A proline with a lysine right beside it juts from a helix on this target, the periplasmic component of a mercuric transport protein from a Deltaproteobacteria bacterium. The binder is a 122-residue nanobody, numbered sequentially along its chain. Every effect below comes from computed structures and interfaces, and none has been checked by experiment.

Target sequence: MKTAAFAFALCLSAAAFAGQKTETLKVSGWKCDKCPPKTAAKVKEIKGVETASVDRAKGELTVTYDDSKVKRADLENAVATSGFSVAK

Starting nanobody: QVQLVESGGGLVQAGGSLRLSCAASGRTDSIFLMGWFRQAPGKERDIVAAISWSGGSTYYADSVKGRFTISRDNAKNTVYLQMNSLKPEDTAVYYCNADVDTGGYDDENESWGQGTQVTVSS

Modelled complex:
């Protein structure tokens, strides 16, 4: 009768499939007051992105997303389409 | 094309709260981003908060983080700014702003309200 350990492992696997990933990107080119929130809004339009927030002073975009639907390249492309770039 | 009407400004003691409202009318189906700006006497107009119309993405200036909350009611085409823990330095005329989705930043595709005065006494 050791199904509890097996069930626990399955729960961890299910959480991994349903889990969110949070990533912070360095963005260059924010020269205006609305540039950061417009960037976040464009990234948030990607299906699977849960949240997008910005820190203008640090040039950072922090995104929480479902990594089974969204890849970092999708985030970078949305930033580029907005007229900005992800810095090294 | 979009008309904005602010309300909810007034006089409040430091530590108090106010809620601003901005009702949008006209071509509201094309709104991409709405937000609040403020201008104190002798200062430039600065962004306070913004919210995406479709996705609920929010932005806050560092000076208001943790104290102000922006929210929207898309059924009423209205954006709210809940201002808590107000300080004398929050005293300003607060302006509602709306951007229409054209991809880039473009002043020709934005609308401004006439502003509402918020005065925080010490």
């Amino acid at each position: 009768m050791k199904t509890a350990a097996f069930a626990f492992a399955l729960c961890l696997s299910a959480a991994a499939f349903a889990g969110q990933k949070t990533e912070t990107l360095k963005v260059s080119g924010w020269k205006c007051d609305k540039c950061p929130p417009k960037t976040a809004a464009k990234v948030k339009e990607i299906k699977g992105v849960e949240t997008a927030s910005v820190d203008r002073a640090k040039g950072e975009l922090t995104v929480t997303y479902d990594d089974s639907k969204v890849k970092r390249a999708d985030l970078e492309n949305a930033v580029a389409t907005s007229g900005f770039s992800v810095a090294k | 094309q979009v008309q904005l009407v602010e309300s909810g400004g007034g006089l409040v003691q430091a530590g108090g709260s106010l809620r601003l409202s901005c009702a949008a009318s006209g071509r509201t189906d094309s709104i991409f981003l709405m937000g609040w700006f403020r201008q104190a006497p002798g200062k430039e107009r600065d962004i306070v908060a913004a919210i995406s119309w479709s996705g609920g993405s929010t932005y806050y200036a560092d000076s208001v983080k943790g104290r102000f909350t922006i929210s929207r009611d898309n059924a009423k085409n209205t954006v709210y700014l809940q201002m808590n823990s107000l300080k004398p330095e929050d005293t300003a005329v607060y302006y509602c702003n709306a951007d229409v989705d054209t991809g880039g930043y473009d002043d020709e595709n934005e609308s401004w309200g006439q502003g509402t005065q918020v005065t925080v006494s010490s």

At the outset, the nanobody's CDR1 and CDR2 lie against the target helix around Pro37, while acidic residues in CDR3 pair with target Lys34, Lys38 and Lys42. Each mutant is built on the incumbent, meaning the best design so far, and compared with it.

The first mutant has isoleucine in place of Tyr105, a CDR3 residue resting against target Lys38. If we introduce it, predicted binding holds about steady, so the incumbent stays. The isoleucine finds no lasting contact, and binder Asp99 stops packing against Lys38. Neither contact seems to contribute much in this pose.

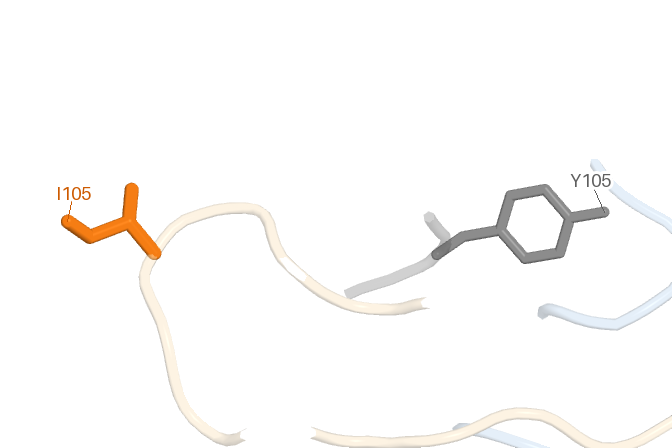
Isoleucine in place of Tyr105, with the old side chain gray and the new one orange; target residues are blue in these close-ups, though none is near enough to appear here. The close-ups each come from a single predicted structure, whose polar contacts are dashed; the text follows the consensus of the predictions, so the two can differ.

Next comes asparagine in place of Asp99, which forms salt bridges from CDR3 to both target Lys34 and Lys38. With asparagine installed, the nanobody is predicted to be an inferior binder, and its placement becomes uncertain. The amide has nearly the same shape as the acid, so the missing negative charge is the likely cause. Asp99 stays.

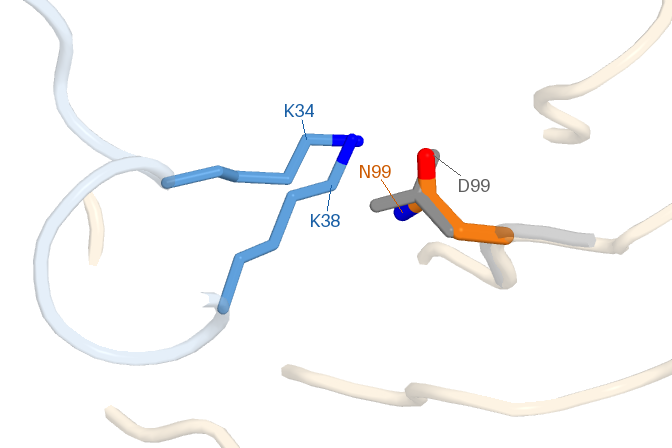
Asparagine in place of Asp99, overlaid on the earlier pose with target Lys34 and Lys38.

In CDR2, take methionine in place of Ser57, which hydrogen-bonds to the backbone of target Ala52. The computed binding outlook is positive, and this mutant becomes the incumbent. Methionine gives up the hydrogen bond and lies across target Pro37, Ala40 and Ala41. Covering that nonpolar face of the helix is probably worth more than one polar contact.

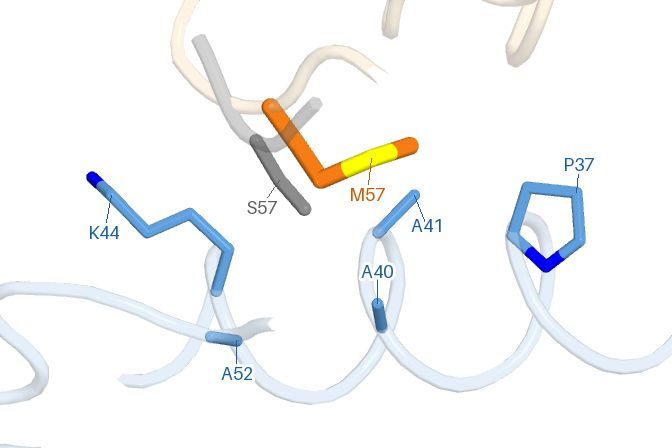
Methionine in place of Ser57, with target Pro37, Ala40, Ala41, Lys44 and Ala52.

Next door is tryptophan in place of Gly56, which only grazes target Lys44. The prediction marks this mutation as affinity-reducing, and it is dropped. No reliable pose emerges. The ring may lack room, or the loop may need a backbone conformation that glycine adopts more easily.

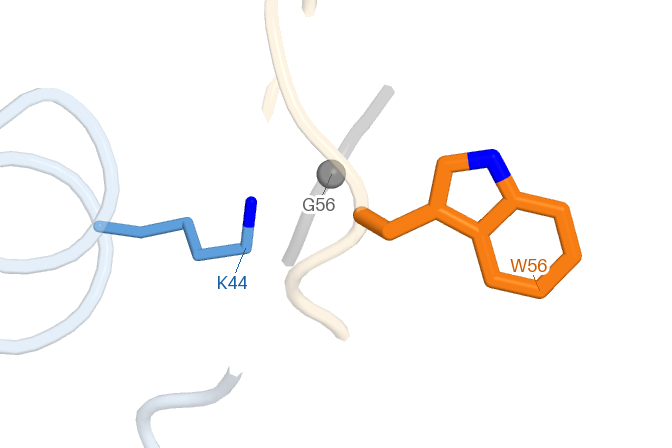
Tryptophan in place of Gly56, beside target Lys44.

Now try leucine in place of Tyr59, a CDR2 residue that leans on target Pro37 and Val54. The calculations indicate that this strongly disfavors complex formation, so tyrosine stays. With no trustworthy pose to inspect, I can only infer that being hydrophobic is not enough here. Flat aromatic rings stack well on proline, and a branched side chain cannot offer that face.

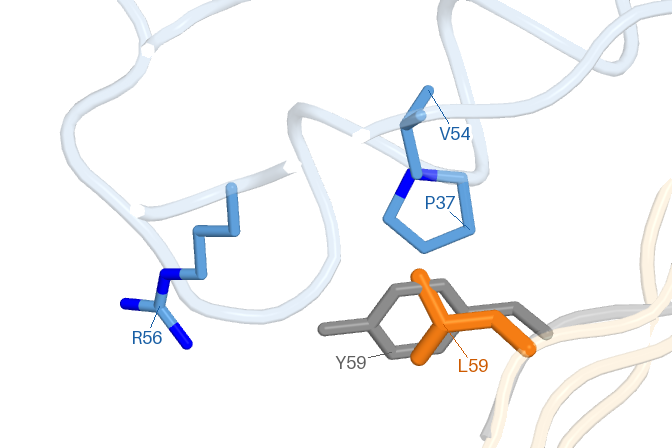
Leucine in place of Tyr59, with target Pro37, Val54 and Arg56.

A double mutant puts glutamate in place of Leu33 in CDR1 and glutamine in place of Asp101 in CDR3. In the incumbent, the leucine packs against target Lys38 and the aspartate just brushes target Lys42. If we introduce both, we see much looser predicted binding and no dependable pose, so neither is kept. Burying a new charge could hurt, as could removing an acid near the lysines, but the two effects cannot be separated.

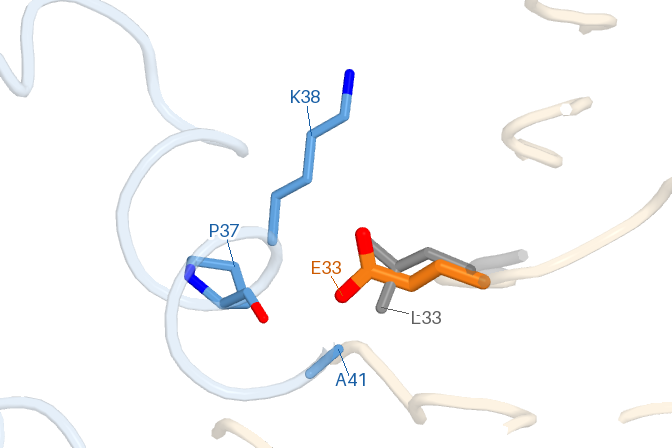
Glutamate in place of Leu33, overlaid on the earlier pose with target Pro37, Lys38 and Ala41.

Back in CDR2, consider serine in place of Tyr59, whose ring covers target Pro37 and Val54. With serine installed, the modelled binder is inferior and is set aside. Again the pose is uncertain. Neither a hydroxyl nor an aliphatic group substitutes for tyrosine, which points to the ring, though the contacts do not explain why leucine fares worse than serine.

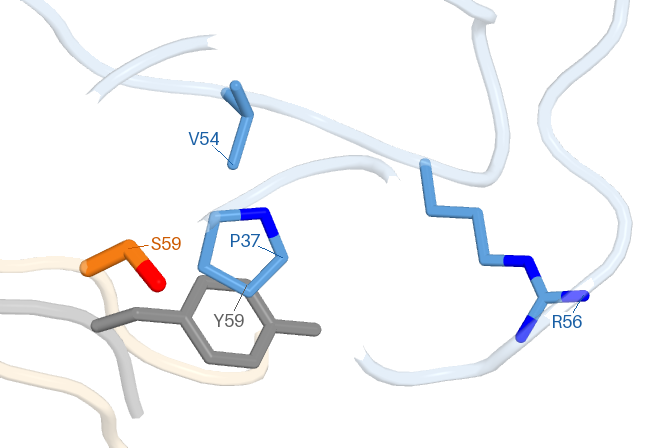
Serine in place of Tyr59, with target Pro37, Val54 and Arg56.

Another mutant has glutamate in place of Phe32, the CDR1 residue spread over target Ala41, Lys42 and Glu45. The predicted outlook for binding is negative, and the incumbent stands. Glutamate does form a salt bridge with Lys42, but the packing disappears. An exposed ion pair, competing with water, apparently cannot repay that loss.

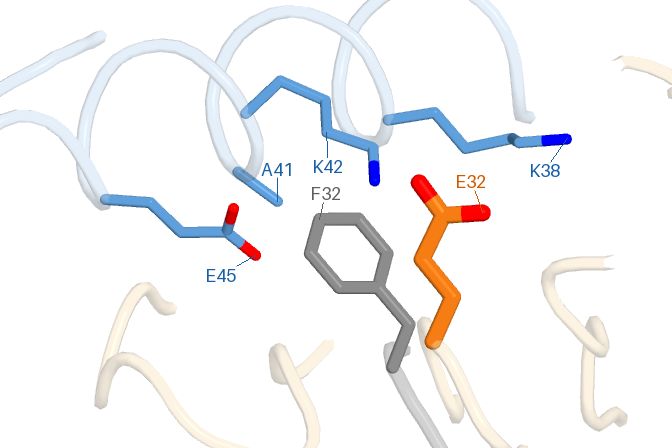
Glutamate in place of Phe32, with target Lys38, Ala41, Lys42 and Glu45.

Then there is tryptophan in place of Met57, which covers target Pro37, Ala40 and Ala41. This one is computed to reduce affinity, so methionine remains. The mutant cannot be placed with confidence. A rigid double ring may be too bulky for a patch that a flexible chain can follow.

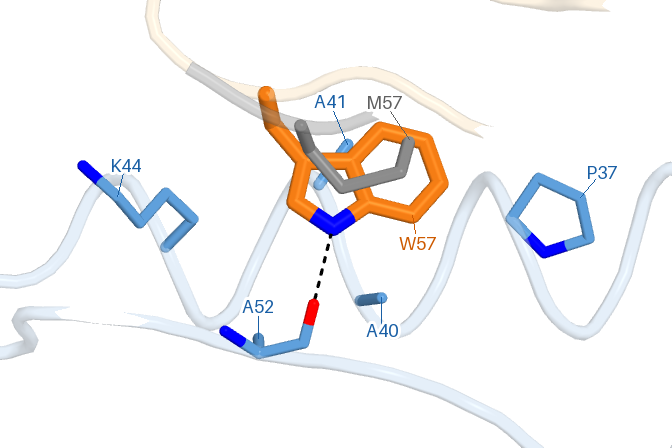
Tryptophan in place of Met57, with target Pro37, Ala40, Ala41, Lys44 and Ala52.

At the base of CDR2, try tryptophan in place of Ala50, whose methyl group meets target Pro37. The calculations weigh heavily against complex formation, and the mutation is discarded. There is no credible pose, but crowding is the natural suspect, since the proline already sits close enough to touch an alanine.

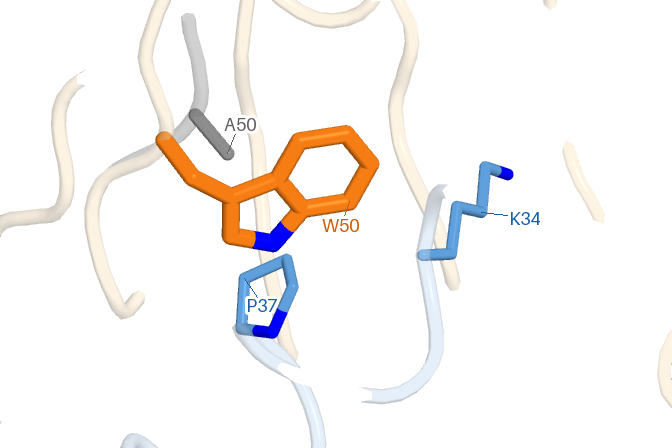
Tryptophan in place of Ala50, with target Lys34 and Pro37.

What about leucine in place of Met57, again over target Pro37, Ala40 and Ala41? If we introduce it, predicted binding hardly moves, and the incumbent keeps its methionine. Leucine reaches both alanines but loses the proline. Taken with serine and tryptophan, this suggests the position suits a medium-sized nonpolar side chain.

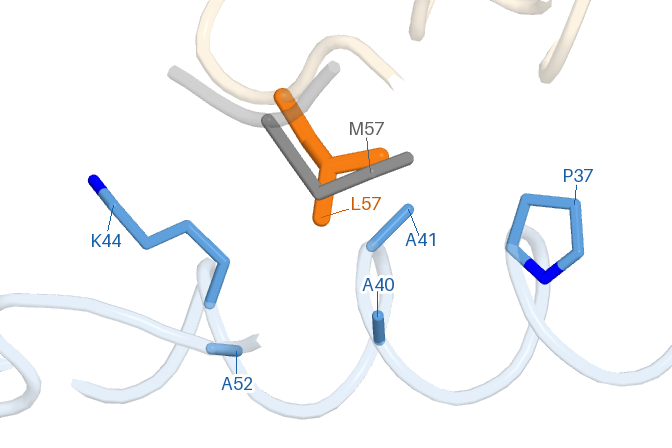
Leucine in place of Met57, with target Pro37, Ala40, Ala41, Lys44 and Ala52.

Returning to CDR1, we have serine in place of Phe32 and its contacts with target Ala41, Lys42 and Glu45. With serine installed, the nanobody is expected to be a poorer binder, so phenylalanine stays. Serine makes no consistent contact. Both polar replacements lose the packing, which suggests that the broad nonpolar surface is what matters.

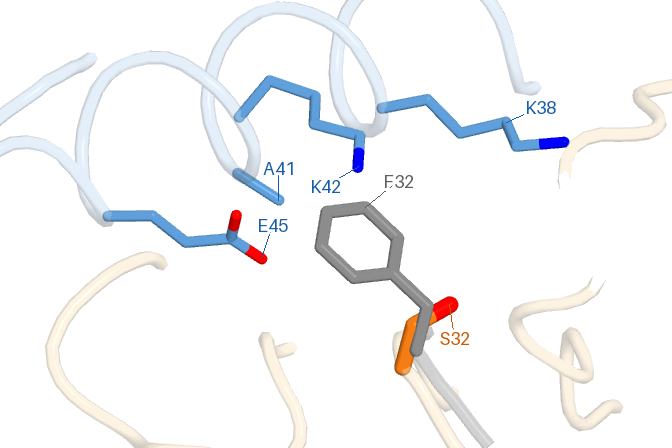
Serine in place of Phe32, with target Lys38, Ala41, Lys42 and Glu45.

Next is valine in place of Ala50, against target Pro37. The modelled binding outlook is neutral, and alanine is retained. Valine touches the same proline and picks up no new partner. There seems to be room for a little extra bulk here, though nothing like a tryptophan.

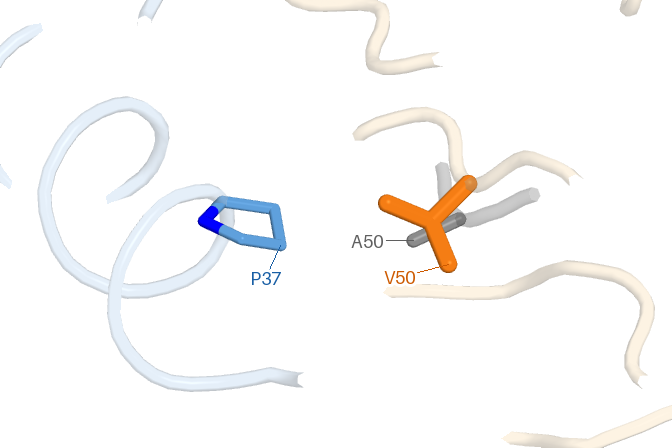
Valine in place of Ala50, beside target Pro37.

In CDR3, take leucine in place of Glu110, which forms a salt bridge with target Lys34. The prediction labels this affinity-neutral, leaving the incumbent unchanged. Leucine packs against the same lysine, whose side chain is largely hydrocarbon. That packing may offset the lost bridge, or binder Asp99 may already supply the countercharge that Lys34 needs.

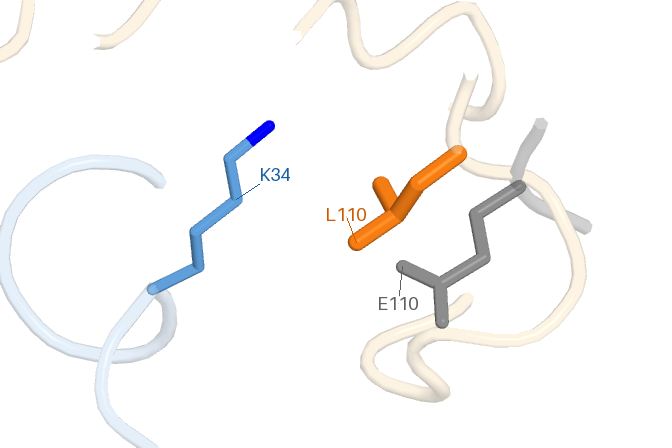
Leucine in place of Glu110, beside target Lys34.

Also in CDR3 is glutamate in place of Asp101, which sits at the edge of contact with target Lys42. The calculations come out about neutral toward complex formation, so aspartate stays. The longer acid makes a salt bridge with Lys42 but also approaches target Glu45, and the attraction and repulsion plausibly cancel.

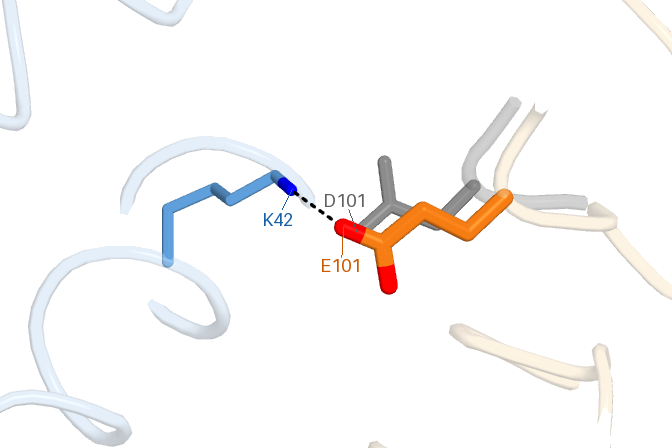
Glutamate in place of Asp101, beside target Lys42.

Another double mutant has tryptophan in place of Tyr59 and tyrosine in place of Gly103. The original tyrosine contacts target Pro37 and Val54, while the CDR3 glycine touches nothing consistently. If we introduce the pair, we see much tighter predicted binding, and both enter the new incumbent. Trp59 keeps Pro37 but loses Val54, and Tyr103 packs against target Ser82 and Gly83. The pose also shifts: binder Phe32 now meets target Lys38, binder Leu33 meets target Lys34, and the backbone of binder Asp101 hydrogen-bonds to Lys38. The added surface and the new seating may both help, but this mutant alone cannot divide the credit between the mutations.

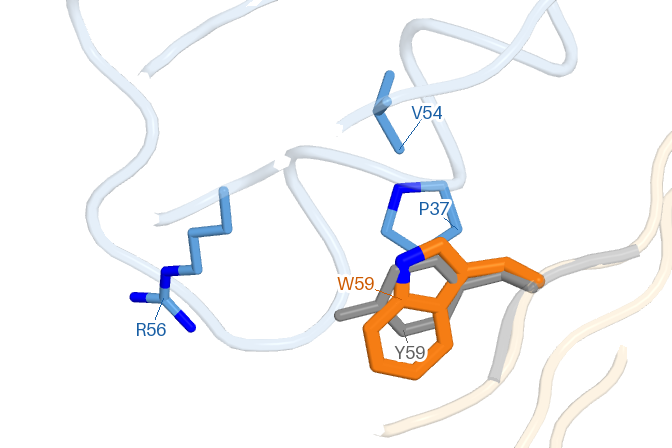
Tryptophan in place of Tyr59, with target Pro37, Val54 and Arg56.

From there, put tyrosine in place of Trp59, which rests on target Pro37, and leave Tyr103 alone. With tyrosine installed, the binder is predicted to be superior, and it becomes the incumbent. The contact with target Val54 returns and the backbone of binder Asp106 gains a hydrogen bond to target Lys38, while binder Tyr105 loses a contact with target Lys31. Tyrosine probably fits the Pro37 and Val54 surface better. This also isolates Tyr103 as the source of the earlier large gain, since it is now the only difference from the design that preceded the pair.

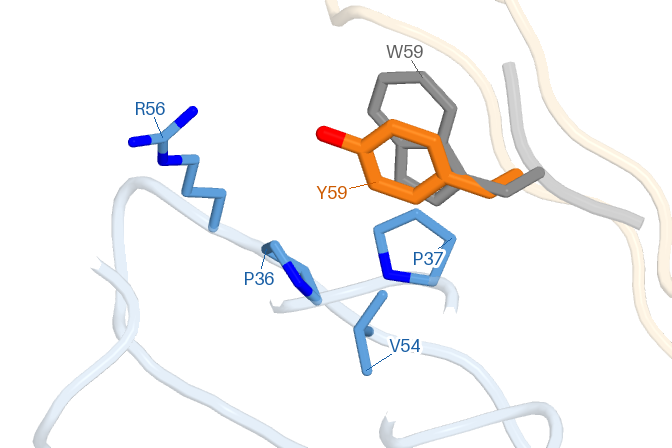
Tyrosine in place of Trp59, with target Pro36, Pro37, Val54 and Arg56.

Now consider glutamate in place of Asp106, the CDR3 residue whose backbone hydrogen-bonds to target Lys38. The computed binding outlook is strongly negative, so aspartate stays. Glutamate holds no stable contact, binder Leu33 loses target Lys34 and Pro37, and the backbone bond from binder Asp101 to Lys38 goes too. Since the charge is unchanged, the shorter side chain may be helping to hold the loop in shape.

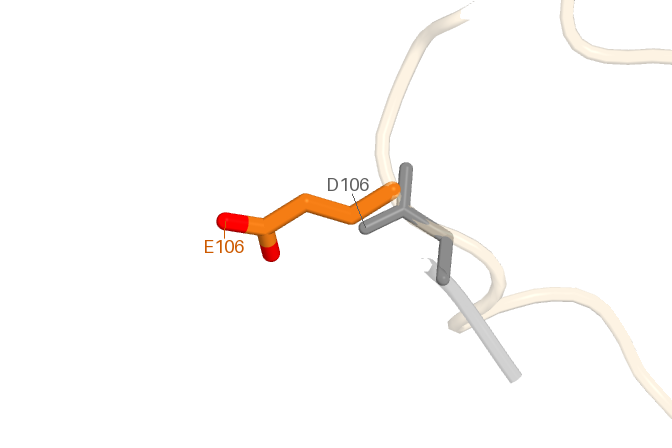
Glutamate in place of Asp106, with no target residue near enough to be drawn.

The best design overall carries methionine in place of Ser57 and tyrosine in place of Gly103. Its interface is modelled with confidence, and its predicted binding is far better than that of the starting nanobody.

Final nanobody: QVQLVESGGGLVQAGGSLRLSCAASGRTDSIFLMGWFRQAPGKERDIVAAISWSGGMTYYADSVKGRFTISRDNAKNTVYLQMNSLKPEDTAVYYCNADVDTYGYDDENESWGQGTQVTVSS

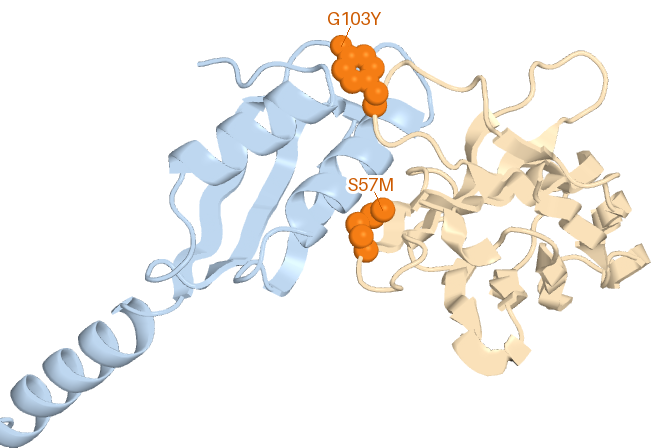
The whole final complex, with the target pale blue, the binder pale orange and the side chains that differ from the start as orange spheres.

The predictions favor a binder that covers the nonpolar face of the target helix. Around target Pro37, that means tyrosine at binder position 59, methionine or leucine at 57, and a small residue such as alanine or valine at 50. Binder Phe32 covers target Ala41 and its neighboring lysines, and tyrosine at binder position 103 extends the interface to target Ser82 and Gly83.

They also favor an acid at binder position 99, between target Lys34 and Lys38, and specifically aspartate at 106. In the final model, the backbones of binder Asp101, Tyr103 and Asp106 all hydrogen-bond to Lys38, so the shape of CDR3 probably matters as much as its charge. Binder positions 105 and 110 look tolerant, but they were varied only before the pose shifted, and Tyr105 ends up against target Gly29, Cys35 and Phe84.

Going by the predictions, avoid tryptophan at binder positions 50, 56, 57 and 59, and avoid replacing Phe32 with a polar residue or Tyr59 with a nonaromatic one. Don't count on extra salt bridges to target Lys42 either, since neither mutant that forms one improves predicted binding.